Designing a minibinder against a probable phosphoglycerate mutase

The target is a probable phosphoglycerate mutase from Bacillales, possibly one domain of it. The site spans its N-terminal helices, the following loop and neighboring strands.

Target sequence: MKTLIKEIYKGESKHKQYMMKLALLKPKLGVVMKMTTFYLVRHGIKEKAIGDVPLSEYGIEQAQMTAAYLESKLIKHVYASPLRRAKETAEFIGSRLGLPVLIDNRLRERANWGDLAGQTFQEFVDMWERCSKDRQYVPPVGNSSQQAGERLESFAVEISEANAISEIVAVAHGGLITDFLINVIPPHELMQWHPRFIEVQSDLVPECSITRIEYIKGRYHLIQLADITHLKKTY

Starting binder, 79 residues: SDDDDRDIAKARIMRSLLNLQFQIRKVLRKLAEIEDDDEDDDDDDDDDRDRNRREERRLERELAKLLAEFAFLLAKLEQ

Folding the sequences together gives this model.
């Protein structure tokens, strides 16, 4: 009781002392005021159906585990794709962090099965594979791979210009994430993360995985690719 | 450039310090919550008090770790 009160008081005093030292250092440092760390989260597993469907039961569990992991991070904003699977994933994160979910259309998947009337699943897969092989091919609905990556670049630049040193969650899609990475990270660096990165692409990005990207002074740095360690329960 | 690399390194340290500040505040809040529980609890059994004491010790160890890392990075920022 009294010992605990003393220890809390000591910890608060030390923390306050260190914060005062930091405040005195800031004017002397010339610190870059704009560096954004993006936590690119692929949505959780959706229900098995065409179109814009909700998260499955396991997808909800993945979203909850992801939210628990992100609670330890100083997240300033949570953004999401307008597609339901991404919005629902982001809502679990936002609720846990006490942050509203902000919808941004630039976070939408490269293409979505259900958007082109009458398109069979095999026709969608063929279209998708063509987009992956020819990054300038523009499908009947959706974007080329290059265009999809450019949407995420535009989002990253805008958010980085609007914020000081900050950490941002963006819930999006496997195709979009890898389209962006291929646009902004040199191929030899991507292949250090995975030797067949360019060939495999979005298959490297599991649901509710976290890809961390740092943006500063016009440059992107890949910190972590499609990490799923937060989805592995500790027993 | 060398100036850009230096600025990036300082920005990364500042990001780490901001995250540590957040984590330290969170740990301090949890420690305060345990104290409020002990004061308001007329009917707690011995198992609840033992659980609170174990959690308290865990949080105190974590706080010490966070403060040490904060001090280290703060000193590094001064260089």
């Amino acid at each position: 009781m009294k010992t605990l009160i003393k220890e809390i008081y000591k910890g608060e005093s030390k923390h306050k002392q260190y914060m005062m030292k930091l405040a005195l250092l800031k004017p002397k440092l010339g610190v870059v005021m704009k560096m954004t760390t993006f936590y690119l989260v692929r949505h959780g597993i959706k229900e098995k159906a065409i179109g814009d469907v909700p998260l499955s039961e396991y997808g909800i569990e993945q979203a909850q585990m992801t939210a628990a992991y992100l609670e330890s991070k100083l997240i300033k904003h949570v953004y999401a794709s307008p597609l339901r699977r991404a919005k629902e994933t982001a809502e679990f994160i936002g609720s846990r962090l006490g942050l509203p979910v902000l919808i941004d259309n630039r976070l939408r998947e490269r293409a979505n099965w259900g958007d082109l009337a009458g398109q069979t699943f095999q026709e969608f897969v063929d279209m998708w594979e063509r987009c992956s092989k020819d990054r300038q091919y523009v499908p009947p609905v959706g974007n080329s791979s290059q265009q999809a990556g450019e949407r995420l670049e535009s989002f990253a630049v805008e958010i980085s210009e609007a914020n000081a040193i900050s950490e941002i969650v963006a819930v999006a899609h496997g195709g979009l994430i890898t389209d962006f990475l291929i646009n902004v990270i040199p191929p030899h660096e991507l292949m250090q993360w995975h030797p067949r990165f360019i060939e495999v692409q979005s298959d490297l990005v599991p649901e509710c995985s976290i890809t961390r990207i740092e943006y500063i002074k016009g440059r992107y740095h890949l910190i972590q690719l499609a990490d799923i360690t937060h989805l592995k329960k500790t027993y | 450039s060398d100036d850009d690399d230096r600025d990036i390194a300082k920005a990364r340290i500042m990001r780490s310090l901001l995250n540590l500040q957040f984590q330290i505040r969170k740990v301090l809040r949890k420690l305060a919550e345990i104290e409020d529980d002990d004061e308001d609890d007329d009917d707690d059994d011995d198992d609840d008090r033992d659980r609170n004491r174990r959690e308290e010790r865990r949080l105190e160890r974590e706080l010490a770790k966070l403060l040490a890392e904060f001090a280290f990075l703060l000193a590094k920022l001064e260089q």

All structures and binding outcomes here are computed, with no measurements behind them. The binder meets the target with two helices, and each candidate is built from the template, the best design so far.

With F70L, in helix 2, the binder is predicted to be about on par with the template. Leucine keeps the phenylalanine's contact with target Y18 but loses target M19, so the ring seems dispensable. F70 stays.

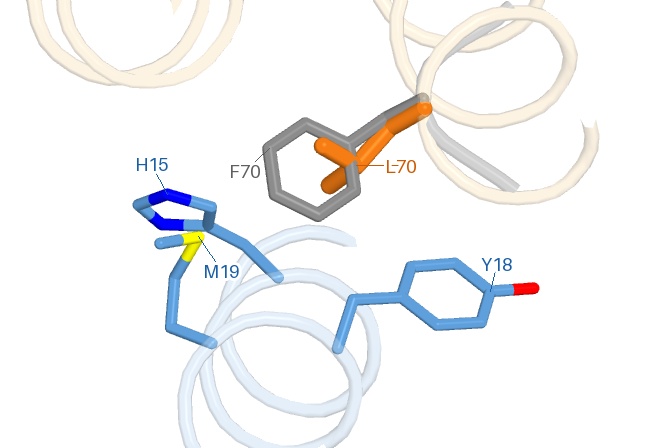
F70L beside target H15, Y18 and M19, with the old side chain gray, the new one orange and target residues blue. These views use one predicted model apiece and draw its polar contacts as dashes; only those that persist from model to model count as bonds in the text.

Benchmarked against the template, the candidate with D7P, A32Q, E56R and F70V ranks far lower for predicted binding. No reliable pose emerges. Proline removes binder D7's salt bridge to target K217 and could disturb helix 1, though any of the four substitutions may contribute.

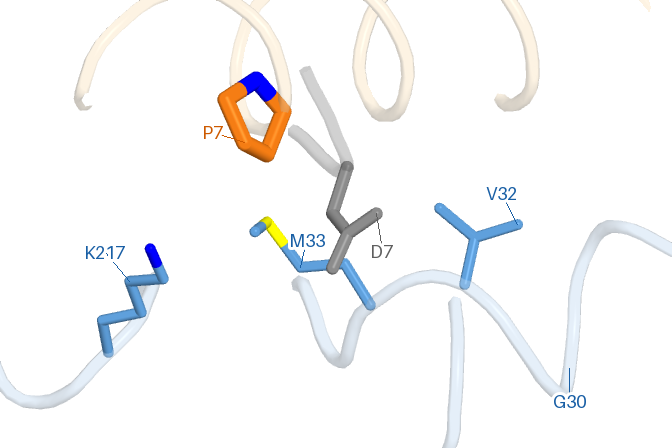
D7P with target V32, M33 and K217.

The binder carrying L17Q, N19R, E60D and E78V shows a predicted loss of affinity. Binder N19 hydrogen-bonds to target E167 and the backbone of target L74. Arginine pairs with E167 and bonds to target Y39, but brings positive charge close to target K73 and R212. Binder positions 17 and 78 also let go of target L22 and L25, and the pose shifts, leaving no single culprit.

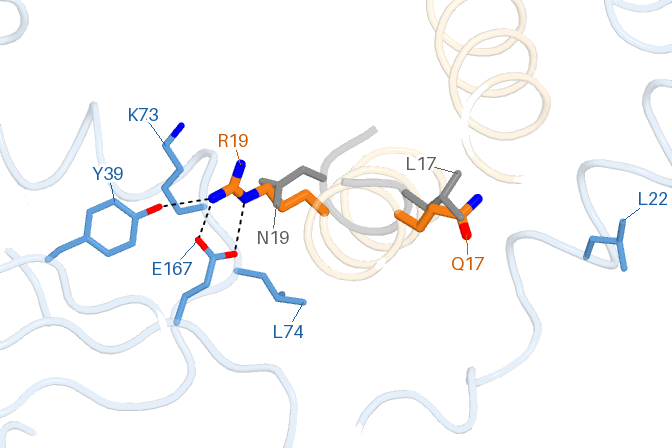
N19R and L17Q with target L22, Y39, K73, L74 and E167.

Q21D with F22W, both in helix 1, gives a binder expected to be tighter than the template. Aspartate turns the glutamine's packing against target H15 into a hydrogen bond and still touches target M19. Tryptophan lays a larger ring on the same target residues, S72, K73 and L74. Either could help, despite binder K26 losing a hydrogen bond. This becomes the template.

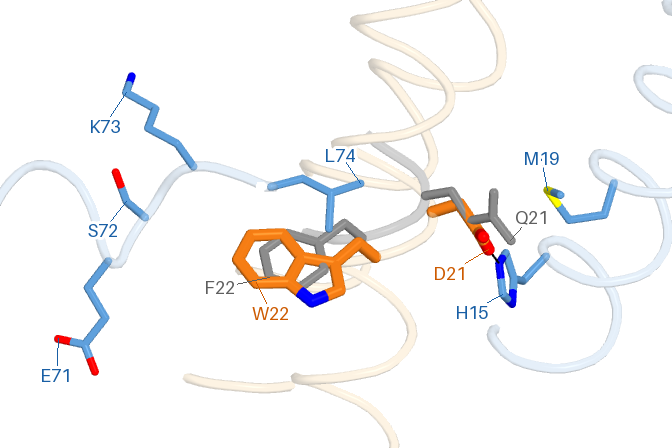
F22W and Q21D with target H15, M19, S72, K73 and L74.

Against the new template, the E56R, F70E, L74P and E78Y candidate ranks lower for predicted binding. All four helix 2 positions lose their hold on the target, including L4, Y18, M19, L22 and L25. A charge facing nonpolar surface and a proline within the helix are both plausible causes.

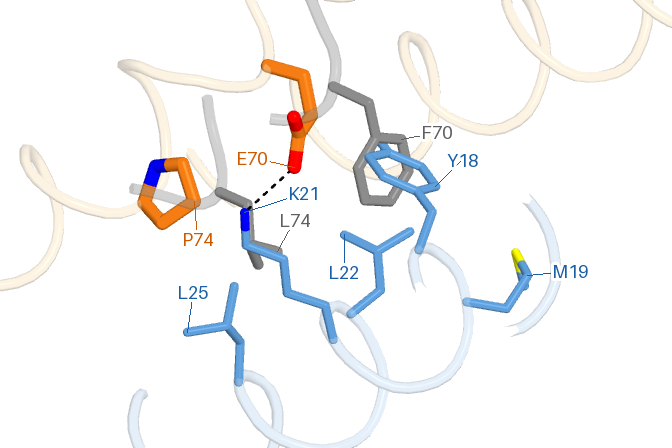
L74P and F70E with target Y18, M19, K21, L22 and L25.

Compared with the template, R12M brings a large predicted loss of affinity. The binder's arginine rests against target M35 and forms a salt bridge with target E214. Methionine offers a long nonpolar chain without the charge, and the complex no longer models reliably. This lone substitution suggests that the ion pair anchors helix 1.

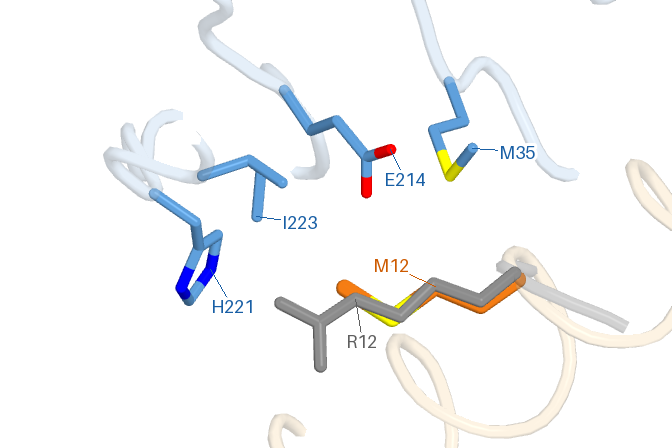
R12M with target M35, E214, H221 and I223.

The candidate combining A11M, R12L, M14F and L67T is likely far looser, by prediction, than the template. It has no dependable pose. Losing binder R12 might suffice, which leaves the larger residues at 11 and 14, and the polar one at 67, unjudged.

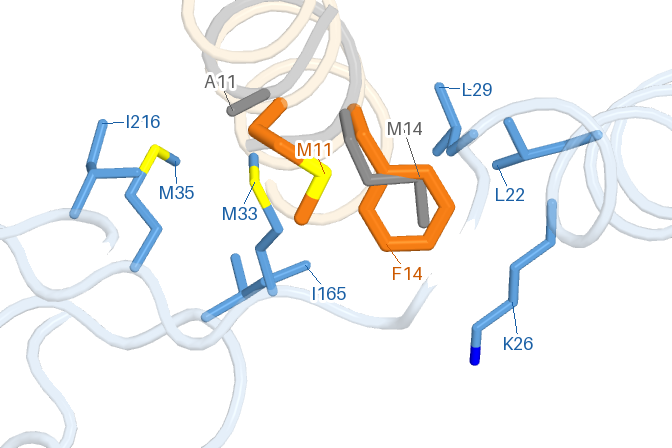
M14F and A11M with target L22, K26, M33, M35 and I165.

The D21S candidate ranks about level with the template for predicted binding. Serine keeps both the hydrogen bond to target H15 and the contact with target M19, suggesting that a short polar group serves without a negative charge. D21 stays.

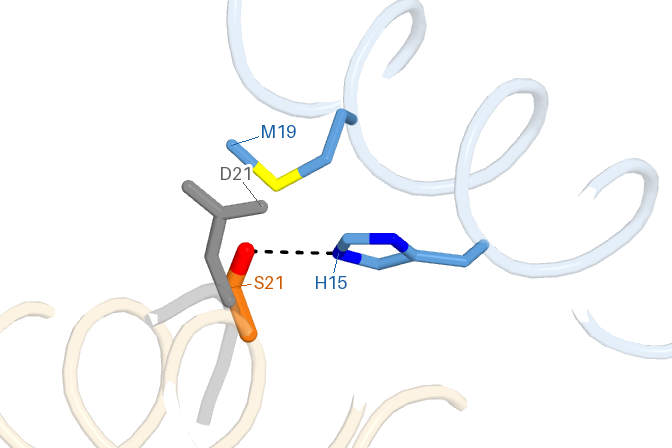
D21S with target H15 and M19.

D4E, I8Q, L67S and F70W together produce a large predicted drop in affinity. The binder cannot be placed with confidence. In the template, binder I8 leans on target I216, and binder L67 covers target G11, K14, H15 and Y18. Polar replacements may weaken both patches, though neither is tested alone.

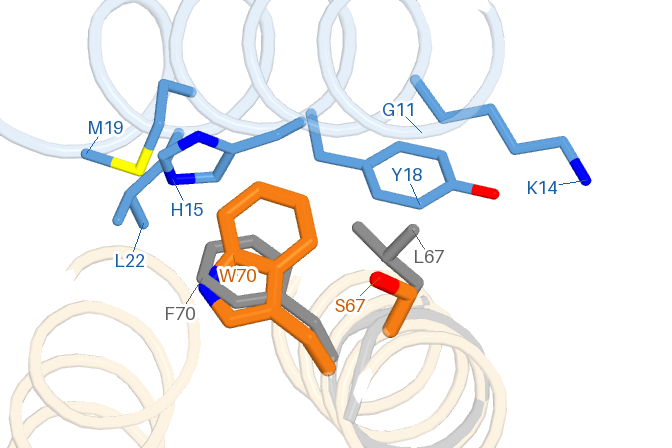
L67S and F70W, laid onto the template's pose, with target G11, K14, H15, Y18 and M19.

With I24L, the binder is expected to match the template, roughly. Both isomers sit against target H15, so the branching seems to matter little here. I24 stays.

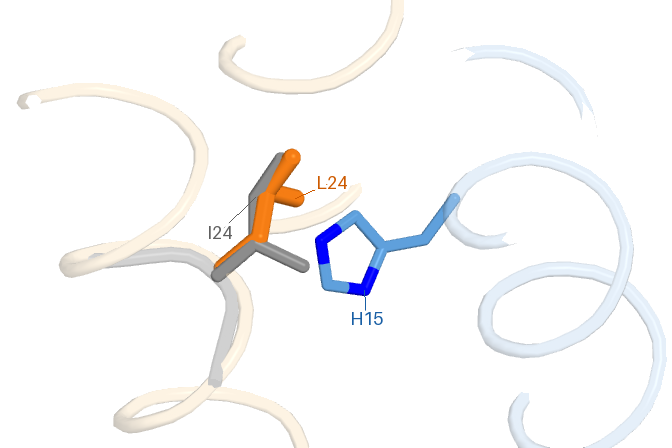
I24L with target H15.

Set against the template, the R12Q, L17Y, E35R and E60D candidate ranks far lower for predicted binding. No trustworthy pose is found. Glutamine is polar but cannot form a salt bridge with target E214, which fits the other replacements of binder R12, although the accompanying substitutions may add to the loss.

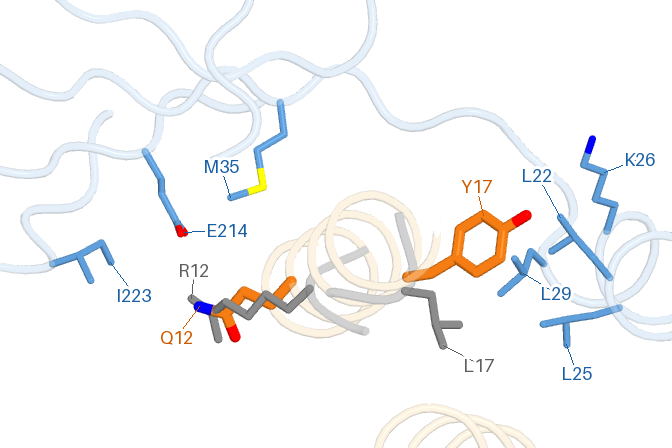
R12Q and L17Y with target L22, L25, M35 and E214.

The binder carrying K10S, L28F, E56R and A71V shows lower predicted affinity than the template. Binder position 28 trades target E12 for H15, position 71 trades target Y18 for L4, and position 56 loses L4. Binder M14 also leaves target L22 and K26. The larger side chains may be unseating the helices, but their effects are not separated.

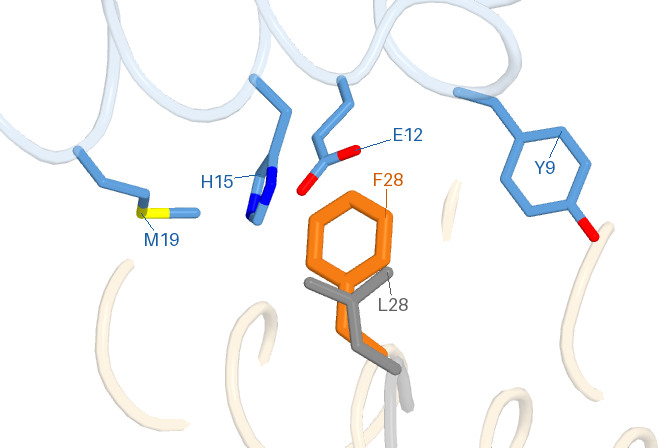
L28F with target Y9, E12, H15 and M19.

D4E with E78M is predicted to bind more loosely than the template. Binder position 4 moves its salt bridge from target K217 to R219, and position 78 moves from target L25 to K28. The pose shifts, and binder M14 again loses target L22 and K26. The new contacts at the edges apparently do not repay the central losses.

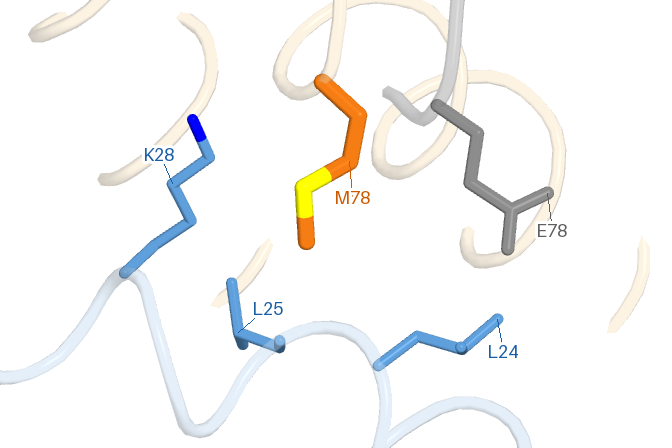
E78M with target L24, L25 and K28.

Benchmarked against the template, the E60L candidate ranks higher for predicted binding. The helix 2 glutamate lies against target L4 and E7, and leucine keeps both while reaching target I8. It probably suits this largely nonpolar patch better, and it removes a negative charge beside E7. E60L joins the template.

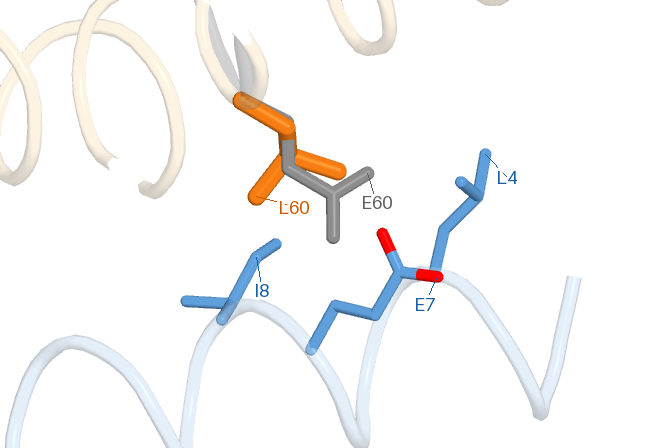
E60L with target L4, E7 and I8.

In comparison to this template, L60W shows a large predicted loss of affinity. Tryptophan holds none of leucine's contacts with target L4, E7 and I8. The broad ring may not fit where a medium aliphatic chain does. L60 stays.

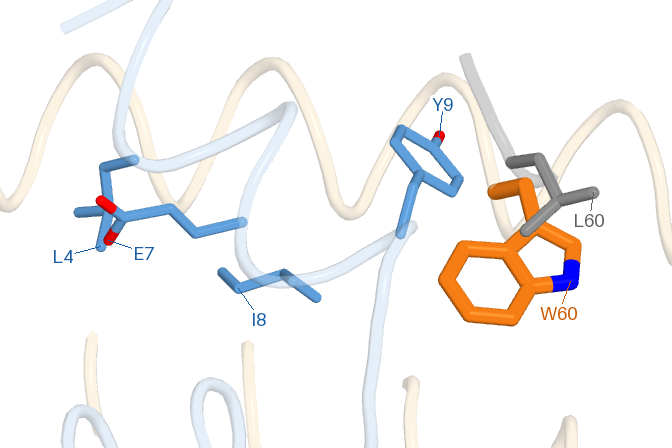
L60W with target L4, E7, I8 and Y9.

The candidate with A11L, A32K, D38Q and A64F is expected to bind more tightly than the template. Where alanine touches target V32 and M35, binder L11 reaches into the nonpolar cluster of target V31, M33, M35 and I165. Two previously idle positions engage: binder K32 forms a salt bridge with target E12, and binder F64 lies across target K10, G11 and K14. Binder Q38 makes no lasting contact. The credit cannot be divided, and all four are carried forward.

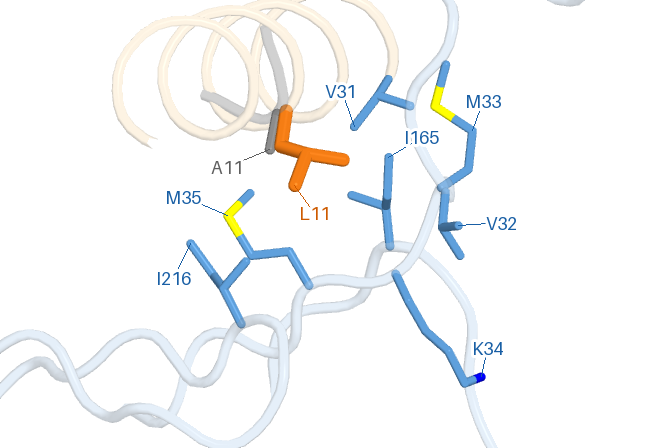
A11L with target V31, V32, M33, M35 and I165.

Against the updated template, the D7L, Q23E, L74Y and L77A candidate ranks far lower for predicted binding. Its pose is unresolved. Leucine cannot keep binder D7's salt bridge to target K217, tyrosine may crowd target Y18, K21 and L22, and alanine offers less to target L25 and L29. Any could contribute, and the template stands.

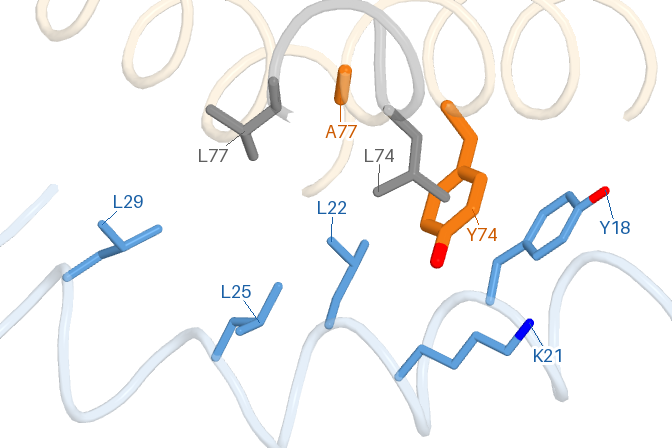
L74Y and L77A with target Y18, K21, L22, L25 and L29.

The best design overall carries A11L, Q21D, F22W, A32K, D38Q, E60L and A64F. It ranks far above the start for predicted binding, with a confidently modelled interface.

Final binder: SDDDDRDIAKLRIMRSLLNLDWQIRKVLRKLKEIEDDQEDDDDDDDDDRDRNRREERRLLRELFKLLAEFAFLLAKLEQ

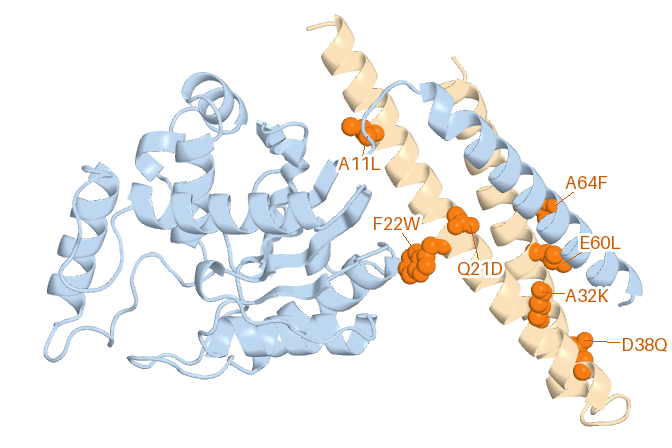
The final complex, target pale blue and binder pale orange, with side chains that differ from the start as orange spheres.

On helix 1, the predictions favor arginine at binder position 12, paired with target E214, since every replacement tried loses the pose. Binder D7, R15 and N19 supply further polar links, while L11 and M14 cover the nonpolar surface around target M33 and I165. Short polar residues suit position 21, beside target H15, and either isoleucine or leucine suits 24. The favored combinations also have tryptophan at 22 and lysine at 32, though neither is tested alone.

On helix 2, they favor a nonpolar face along the target's N-terminal helices: leucine at binder 60, phenylalanine at 64, leucine at 67, 74 and 77, and phenylalanine or leucine at 70. The clearest things to avoid are losing the charge at 12 and placing tryptophan at 60. Prolines within the helices, polar residues at 67, arginine at 56 and changes that pull binder M14 off target L22 and K26 also accompany weaker predicted binding, though only in candidates with several substitutions.